The target was an IPExxxVDY family protein from Bacteroidota.

Target sequence: MKKISFDFKTNLPGLSMVYAIPPSSLKRVRRDYTHENFFLELVNLEQIIEFYFTDDTAQFKQVGENNGYKTELILVAPKDQPVNRNIFRELLAGYWFVLFVDQNNYIRLIGTEENQLRFSLEASTSGRNQVNCSFAGYQDEQALFIENSGINIL

Starting minibinder: SEAEELAERLKEIANELLKLGYLIASMHAKNIYLNVMKGQRDIEFAKRVLRYAREDYEAAKKVNEEAAELFEEMIEILERLIEIFEEEERAS

The predicted pose of the binder on its target:
């Protein structure tokens, strides 16, 4: 008999951390022995973008379809500021992998070598000063669980 | 509390590890920090992060003495946090 398993720990919604990784910073994704845990070989870490976002606004969604997975991550950055305009311009111009952590401590990677994500934004003052951010794309596989950290020393 | 003070130090360690190129280790340390500040006491996860920190320490000793010192301190903090969590579990 095959069983869908779960633990009884607290299950919290949303994301706690989000990083945008340009393709030039992701050297390789290696599968570990179990095939369901992966580790990243990263370079050029100064090119990785760390997001700050309004609490409880970051969400990940992936919809399985016949040919793959429609993939989206959204978040709300607080207020539009001049200091961030160069970063947002870089995000809009580029292609991205996204490394994120959910509130249950799981680290995941979205984007693939063949299909990286595209960034979009909507800046608005019509309710509160905020930047609504989205990474979206279509990929052949589900988000990868990232577990072992030892490879990142390079 | 002692747990919160240790977690604040873990956050500092995480920021330093990130500067040295240890993004995933930094994320694990930040996860423990966030869990403690939210009142979460996940012993199994803390033990898993401790196992990774020990592996990272052995690898870092070979190539980056500053990182090895940070991982050594991270190990000590995680060992103490696990003791605190286990004591709290027995008391409840």
């Amino acid at each position: 008999m095959k069983k869908i398993s779960f633990d009884f720990k607290t299950n919290l919604p949303g994301l706690s951390m989000v990083y945008a990784i340009p393709p030039s910073s992701l050297k390789r994704v290696r599968r570990d022995y179990t095939h369901e845990n992966f580790f990243l070989e990263l370079v050029n870490l100064e090119q990785i973008i760390e997001f700050y976002f309004t609490d409880d606004t970051a969400q990940f969604k992936q919809v399985g379809e016949n040919n793959g997975y429609k993939t989206e991550l959204i978040l709300v950055a607080p207020k539009d500021q001049p200091v961030n305009r160069n970063i947002f311009r870089e995000l809009l111009a580029g292609y991205w992998f996204v490394l994120f952590v959910d509130q249950n401590n799981y680290i995941r990677l979205i984007g693939t070598e063949e299909n990286q994500l595209r960034f979009s934004l909507e800046a608005s003052t019509s309710g509160r000063n905020q930047v609504n951010c989205s990474f979206a794309g279509y990929q052949d596989e589900q988000a990868l669980f990232i577990e072992n950290s030892g490879i990142n020393i390079l | 509390s002692e747990a919160e003070e240790l977690a604040e130090r873990l956050k500092e360690i995480a920021n330093e590890l990130l500067k040295l190129g240890y993004l995933i280790a930094s994320m694990h340390a930040k996860n423990i920090y966030l869990n403690v500040m939210k009142g979460q006491r996940d012993i199994e996860f803390a033990k898993r992060v401790l196992r990774y920190a020990r592996e990272d320490y052995e690898a870092a000793k070979k190539v980056n003495e500053e990182a090895a010192e940070l991982f050594e301190e991270m190990i000590e903090i995680l060992e103490r946090l696990i003791e605190i969590f286990e004591e709290e579990e027995r008391a409840s």

All structures and outcomes here were computed, and none was measured.

## Step 1: Ile24Ser and Asn31Ser

Replacing both Ile24 and Asn31 in the binder's helix 2 with serine sharply reduced predicted binding. Ile24 had rested against target Ile146, Asn148 and Ser149, while Asn31 had hydrogen-bonded to the backbone of target Asn105. Serine offers less greasy surface and less reach, but the variant could not be placed reliably, and either loss may have mattered. The starting design remained the template for further replacements.

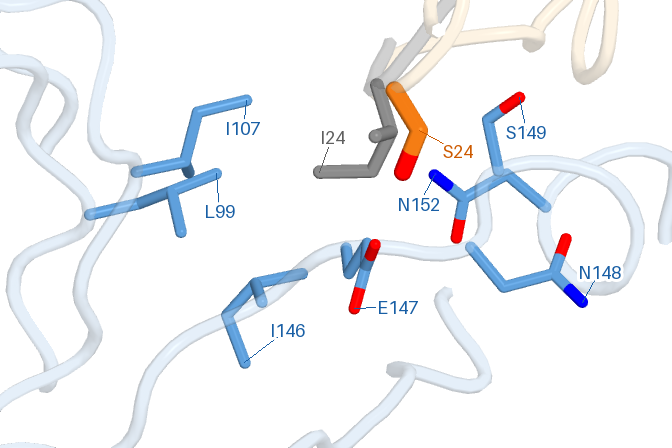
Ile24Ser overlaid on the earlier pose near target Ile146, Asn148 and Ser149, with the old side chain gray, the new one orange and target residues blue. In every panel, a dashed line is a polar contact in that particular model; the text follows the consensus of the predictions, so the two can differ.

## Step 2: Asp42Val

Asp42Val, in a binder loop, reduced predicted binding. Aspartate had formed a salt bridge with target Lys9, whereas the uncharged valine only grazed target Asn105. Binder Asn31 also lost its hydrogen bond, so the cost probably extended beyond the charge pair.

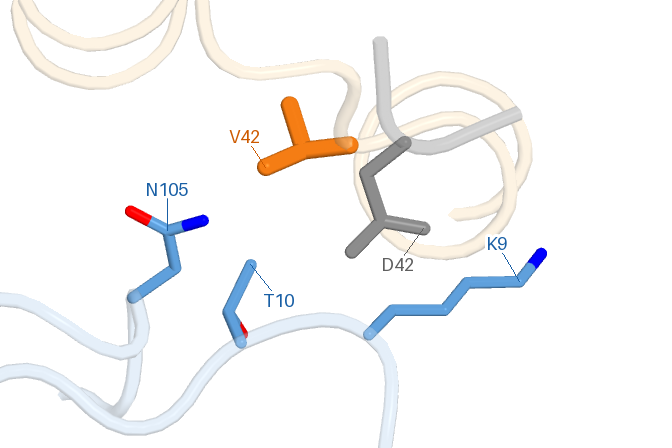
Asp42Val with target Lys9, Thr10 and Asn105.

## Step 3: Asn31Gln

With Asn31Gln in helix 2, predicted binding improved. Asparagine had engaged only target Asn105. Glutamine, one methylene longer, hydrogen-bonded to both Ser16 and Asn105 and lay against Met17 and Val101, suggesting that the site suited an amide with more reach. Binder Asp42 also gained a hydrogen bond to target Asn105. This variant became the template.

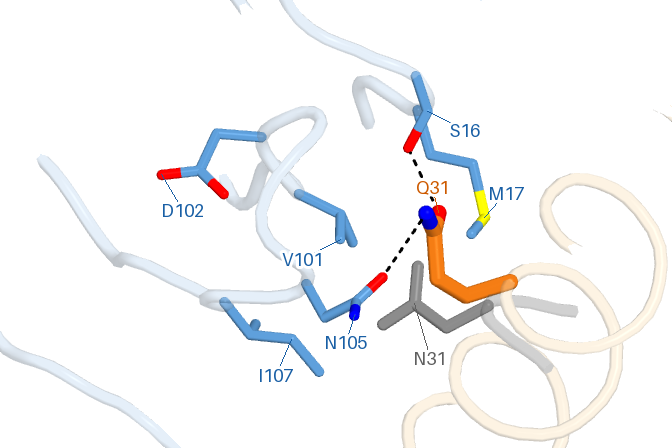
Asn31Gln among target Ser16, Met17, Val101 and Asn105.

## Step 4: Ile24Thr, Arg48Met and Tyr52Phe

Ile24Thr in helix 2, together with Arg48Met and Tyr52Phe in helix 3, greatly reduced predicted binding. In the template, Ile24 touched target Asn148, Arg48 brushed Asn105 and Glu147, and Tyr52 hydrogen-bonded to Glu147. The replacements removed hydrophobic bulk, a positive charge and a hydroxyl at once. With no dependable model of the complex, their effects could not be separated.

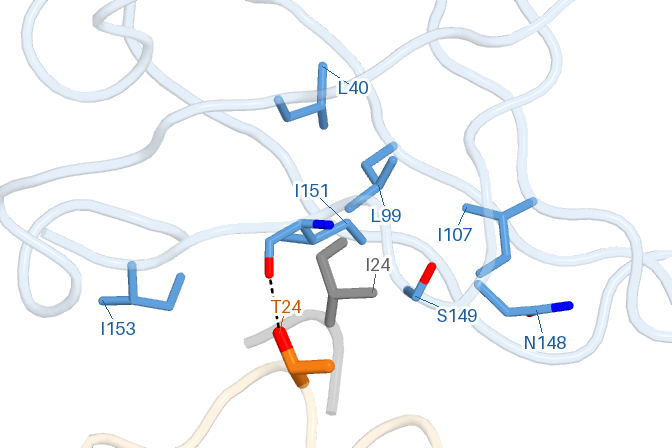
Ile24Thr with target Leu99, Ile107, Asn148 and Ser149.

## Step 5: Leu34Lys and Phe45His

Predicted binding improved with Leu34Lys in helix 2 and Phe45His in helix 3. Leucine had scarcely reached target Ser16 and Met17, but lysine hydrogen-bonded to the backbone and side chain of Ser16. Histidine kept phenylalanine's contact with target Asn105 and added a hydrogen bond, while binder Ile24 picked up target Leu99. Both replacements gave polar target residues a polar partner, and either could have contributed. The pair entered the template.

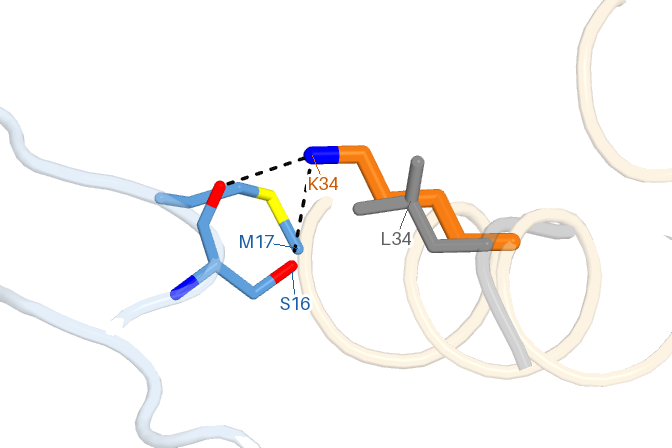
Leu34Lys beside target Ser16 and Met17.

## Step 6: Lys34Leu and Tyr52Lys

Combining Lys34Leu with Tyr52Lys reduced predicted binding severely. The first removed the side chain that bonded to target Ser16, and the second removed the ring that lay against target Glu147 and Asn148. No trustworthy arrangement emerged. Leu34 had been tolerated earlier, which cast suspicion on Lys52 without isolating it.

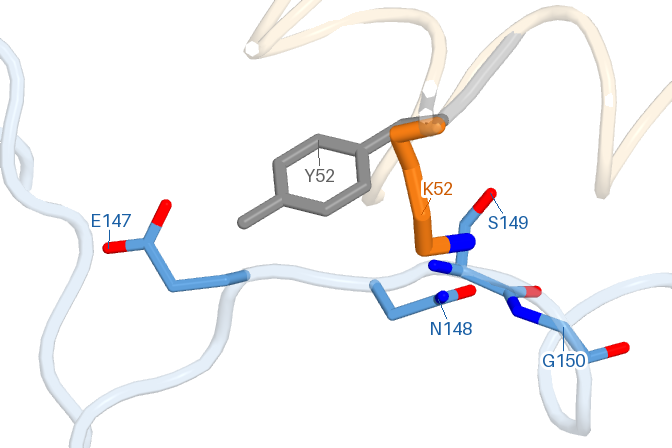
Tyr52Lys superimposed on the earlier pose near target Glu147, Asn148 and Ser149.

## Step 7: Asn35Glu

Asn35Glu in helix 2 caused a large reduction in predicted binding on its own. Asparagine had hydrogen-bonded to target Asn105. Glutamate is longer, charged and unable to donate a side-chain hydrogen bond, so the site may have needed a short, neutral amide. The variant's position on the target was too uncertain to confirm this.

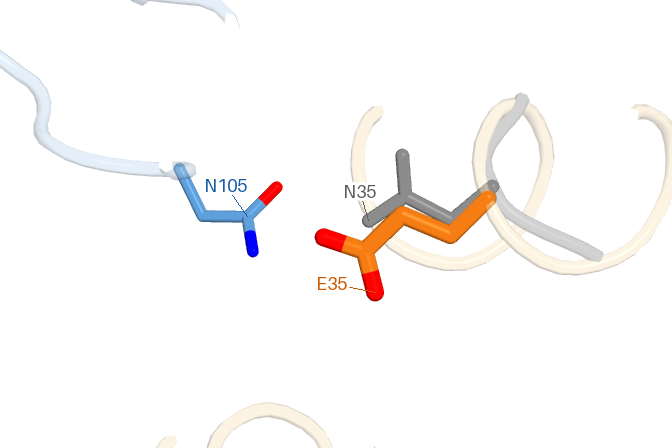
Asn35Glu overlaid on the earlier pose beside target Asn105.

## Step 8: Gln40Glu

The loop replacement Gln40Glu left predicted binding essentially unchanged. Glutamine had only skimmed target Leu12, and glutamate found no lasting partner, as would fit a peripheral position. Elsewhere, gains by binder Ile24 and Arg48 came with losses by Met27, Lys34 and Lys38. The template kept Gln40.

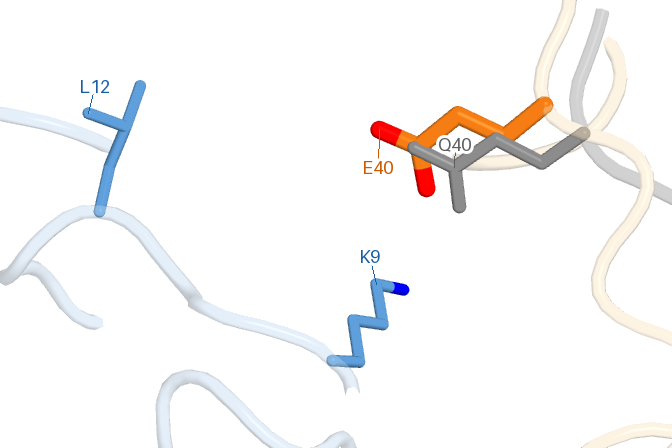
Gln40Glu near target Lys9 and Leu12.

## Step 9: His28Leu and Tyr52Arg

His28Leu in helix 2 and Tyr52Arg in helix 3 together reduced predicted binding steeply. His28 had leaned on target Ile107 and hydrogen-bonded to the backbone of Glu147, a bond leucine's side chain cannot make. Arginine might have paired with Glu147 in place of tyrosine, but the complex could not be modelled convincingly. Every variant lacking Tyr52 had fared badly, though always with other replacements present.

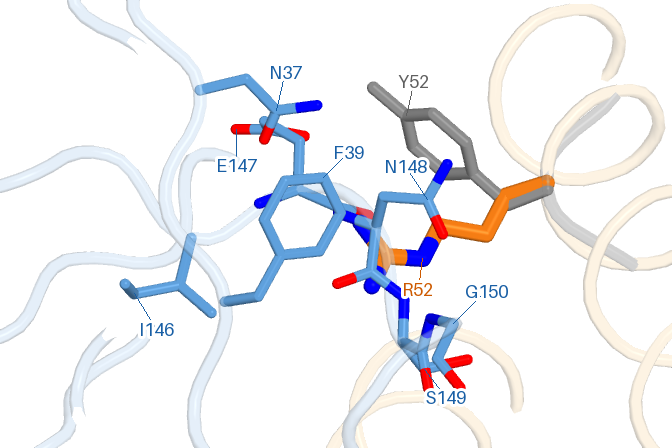
Tyr52Arg laid over the earlier pose near target Ile146, Glu147 and Asn148.

## Step 10: Leu23Trp and Asn35Tyr

Predicted binding was much reduced by Leu23Trp and Asn35Tyr, both in helix 2. Leu23 had nestled among target Tyr19, Leu42 and Leu99, and Asn35 had bonded to target Asn105. A large aromatic ring could have crowded either site, although the binder's placement was too doubtful to tell.

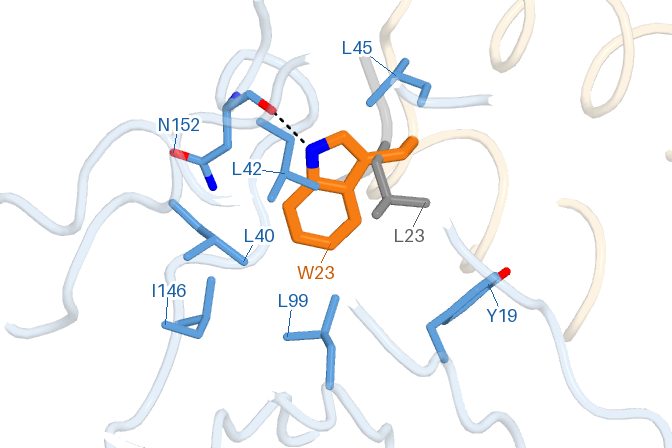
Leu23Trp with target Tyr19, Leu42 and Leu99.

## Step 11: Tyr22Ile, Glu55Asp and Glu72Lys

Tyr22Ile in a loop, Glu55Asp in helix 3 and Glu72Lys in helix 4 jointly improved predicted binding. Tyrosine had made no persistent contact, whereas isoleucine settled against target Ile151, a natural hydrophobic match. Asp55 gave up glutamate's hydrogen bond to target Asn148, and position 72 stayed clear of the target.

Elsewhere, binder Phe71 reached target Ile151, Ile24 reached Ile107, and Arg48 bonded to the backbone of Asn104, while binder Met27, Lys34 and Lys38 lost some contact. This step alone could not assign credit, and all three replacements joined the template.

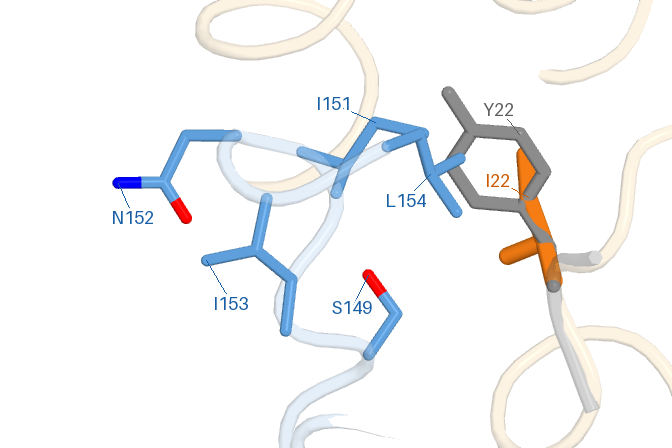
Tyr22Ile near target Ser149, Ile151 and Asn152.

## Step 12: Arg48Glu

Reversing a charge in helix 3 with Arg48Glu strongly reduced predicted binding. Arginine had formed a salt bridge with target Glu147, lain against Tyr106 and bonded to the backbone of Asn104. Glutamate made only glancing contact with target Lys9 and Asn105, and Glu147 probably repelled it. Binder His28 also traded its Ile107 contact and Glu147 backbone bond for target Asn148, suggesting a wider disturbance.

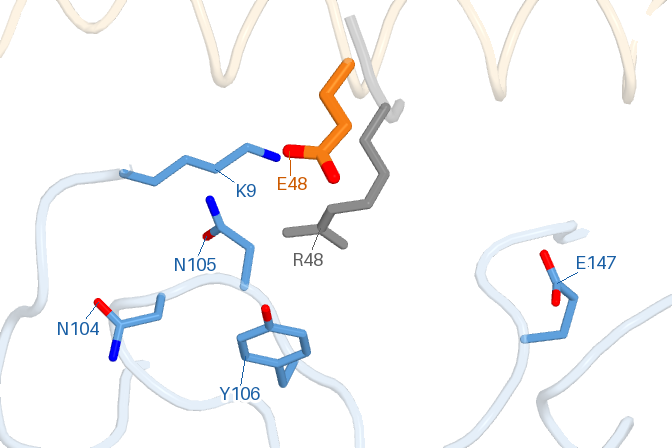
Arg48Glu with target Asn104, Tyr106 and Glu147.

## Step 13: Ile22Tyr

The reversion Ile22Tyr, with Asp55 and Lys72 retained, reduced predicted binding. Tyrosine lost isoleucine's contact with target Ile151 and merely brushed Asn152. Binder Ile24 and Arg48 also lost contacts, although His45 regained its bond to target Asn105. This isolated a contribution from Ile22, whose compact, branched side chain apparently fitted Ile151 better.

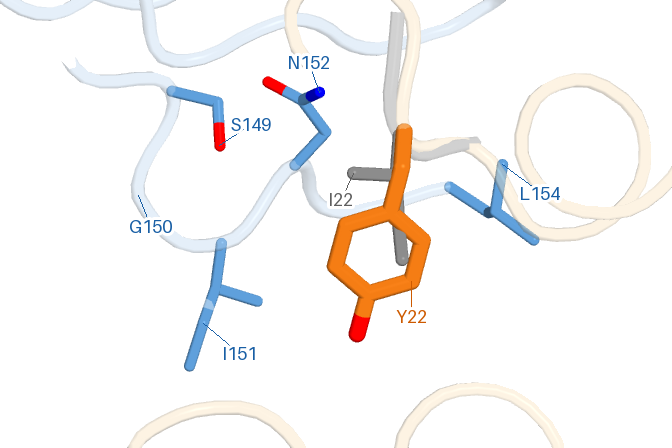
Ile22Tyr near target Ile151 and Asn152.

## Step 14: Ile22Ala, Lys30Leu and Asn35Thr

A large reduction in predicted binding followed Ile22Ala, Lys30Leu and Asn35Thr. Alanine no longer reached target Ile151. In helix 2, Leu30 preserved lysine's contact with target Met17 but forfeited the salt bridge to Glu50, and Thr35 failed to keep the hydrogen bond to Asn105. Binder Tyr52 also lost its bond to target Glu147. Any of these losses could have contributed.

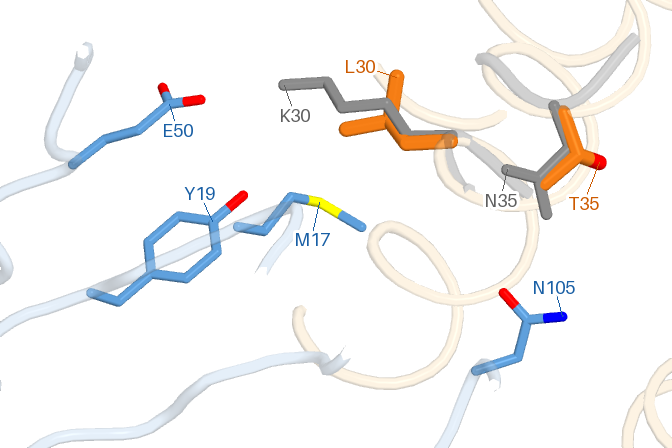
Lys30Leu and Asn35Thr with target Met17, Tyr19, Glu50 and Asn105.

## Step 15: Lys34Gln and Asp56Glu

Lys34Gln in helix 2 plus Asp56Glu in helix 3 reduced predicted binding by a wide margin. Glutamine lost lysine's hydrogen bond to the backbone of target Ser16. Glu56, however, kept aspartate's bond to target Ser149 and added contacts with its backbone and with Ile151. Binder His28 lost some contact with target Glu147, but these mixed changes did not readily explain so large a drop.

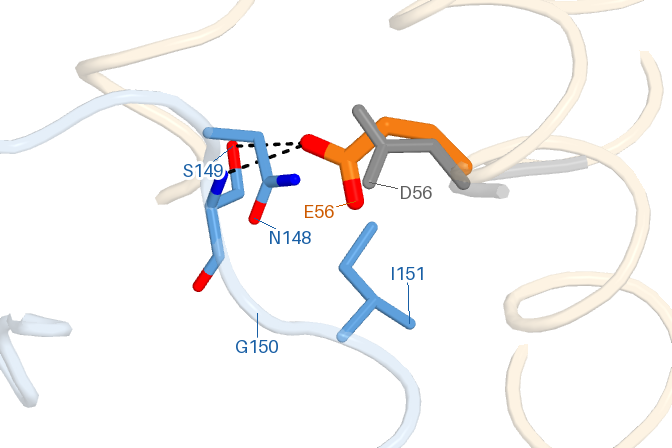
Asp56Glu beside target Ser149, Gly150 and Ile151.

## Step 16: Met27Gln and Val63Leu

With Met27Gln in helix 2 and Val63Leu in helix 3, predicted binding was drastically reduced. Met27 had sat among target Met17, Tyr19, Leu99 and Ile107, while Val63 had hardly met target Ile151. Burying a polar amide in that hydrophobic patch seemed the likelier problem, but neither replacement was tried alone, and the binding geometry was unresolved.

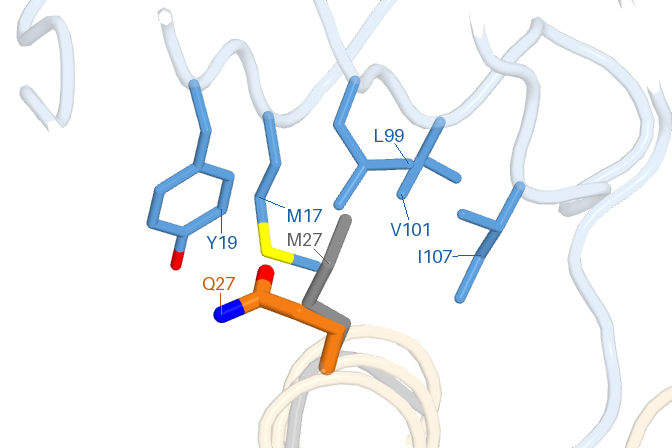
Met27Gln superimposed on the earlier pose among target Met17, Tyr19, Leu99 and Ile107.

## Step 17: Asp56Ser

Asp56Ser in helix 3 reduced predicted binding. Serine lost the hydrogen bond to target Ser149 and only grazed Ile151 and Ile153, presumably lacking the reach and carboxylate of aspartate. Binder Ile24, Arg48 and Tyr52 lost contacts too, so the template retained Asp56.

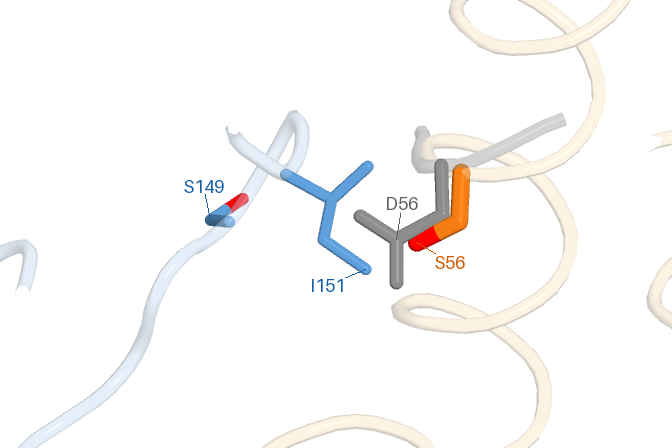
Asp56Ser with target Ser149 and Ile151.

## What the predictions favor

The best design was the template from step 11, carrying Tyr22Ile, Asn31Gln, Leu34Lys, Phe45His, Glu55Asp and Glu72Lys. Its interface was modelled with confidence, and its predicted binding was greatly improved over the start.

Final sequence: SEAEELAERLKEIANELLKLGILIASMHAKQIYKNVMKGQRDIEHAKRVLRYARDDYEAAKKVNEEAAELFKEMIEILERLIEIFEEEERAS

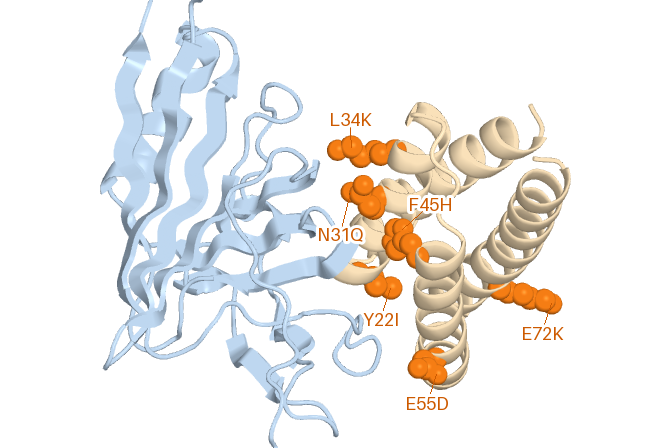
The final complex, with the target pale blue, the binder pale orange and side chains differing from the start as orange spheres.

The predictions favored a hydrophobic center on helix 2, with binder Leu23, Ile24 and Met27 covering the patch formed by target Met17, Tyr19, Leu42, Leu99 and Ile107. Beside it, target Ile151 suited a branched aliphatic residue at binder position 22.

Around that center, they favored polar side chains of the right length. Binder Gln31 and Lys34 bonded to target Ser16, Asn35 and His45 met target Asn105, and Asp56 bonded to target Ser149. Binder Lys30 paired with target Glu50, while His28, Arg48 and Tyr52 gathered around target Glu147.

Single replacements gave the firmest guidance for predicted binding: use glutamine at 31, keep Ile22, Asn35, Arg48 and Asp56, and above all avoid glutamate at 35 or 48. Asp42 also beat valine, though only in the starting design. Combined replacements argued more tentatively against polar residues at 24 or 27, extra bulk at 23, and giving up His28, Lys30, Lys34 or Tyr52.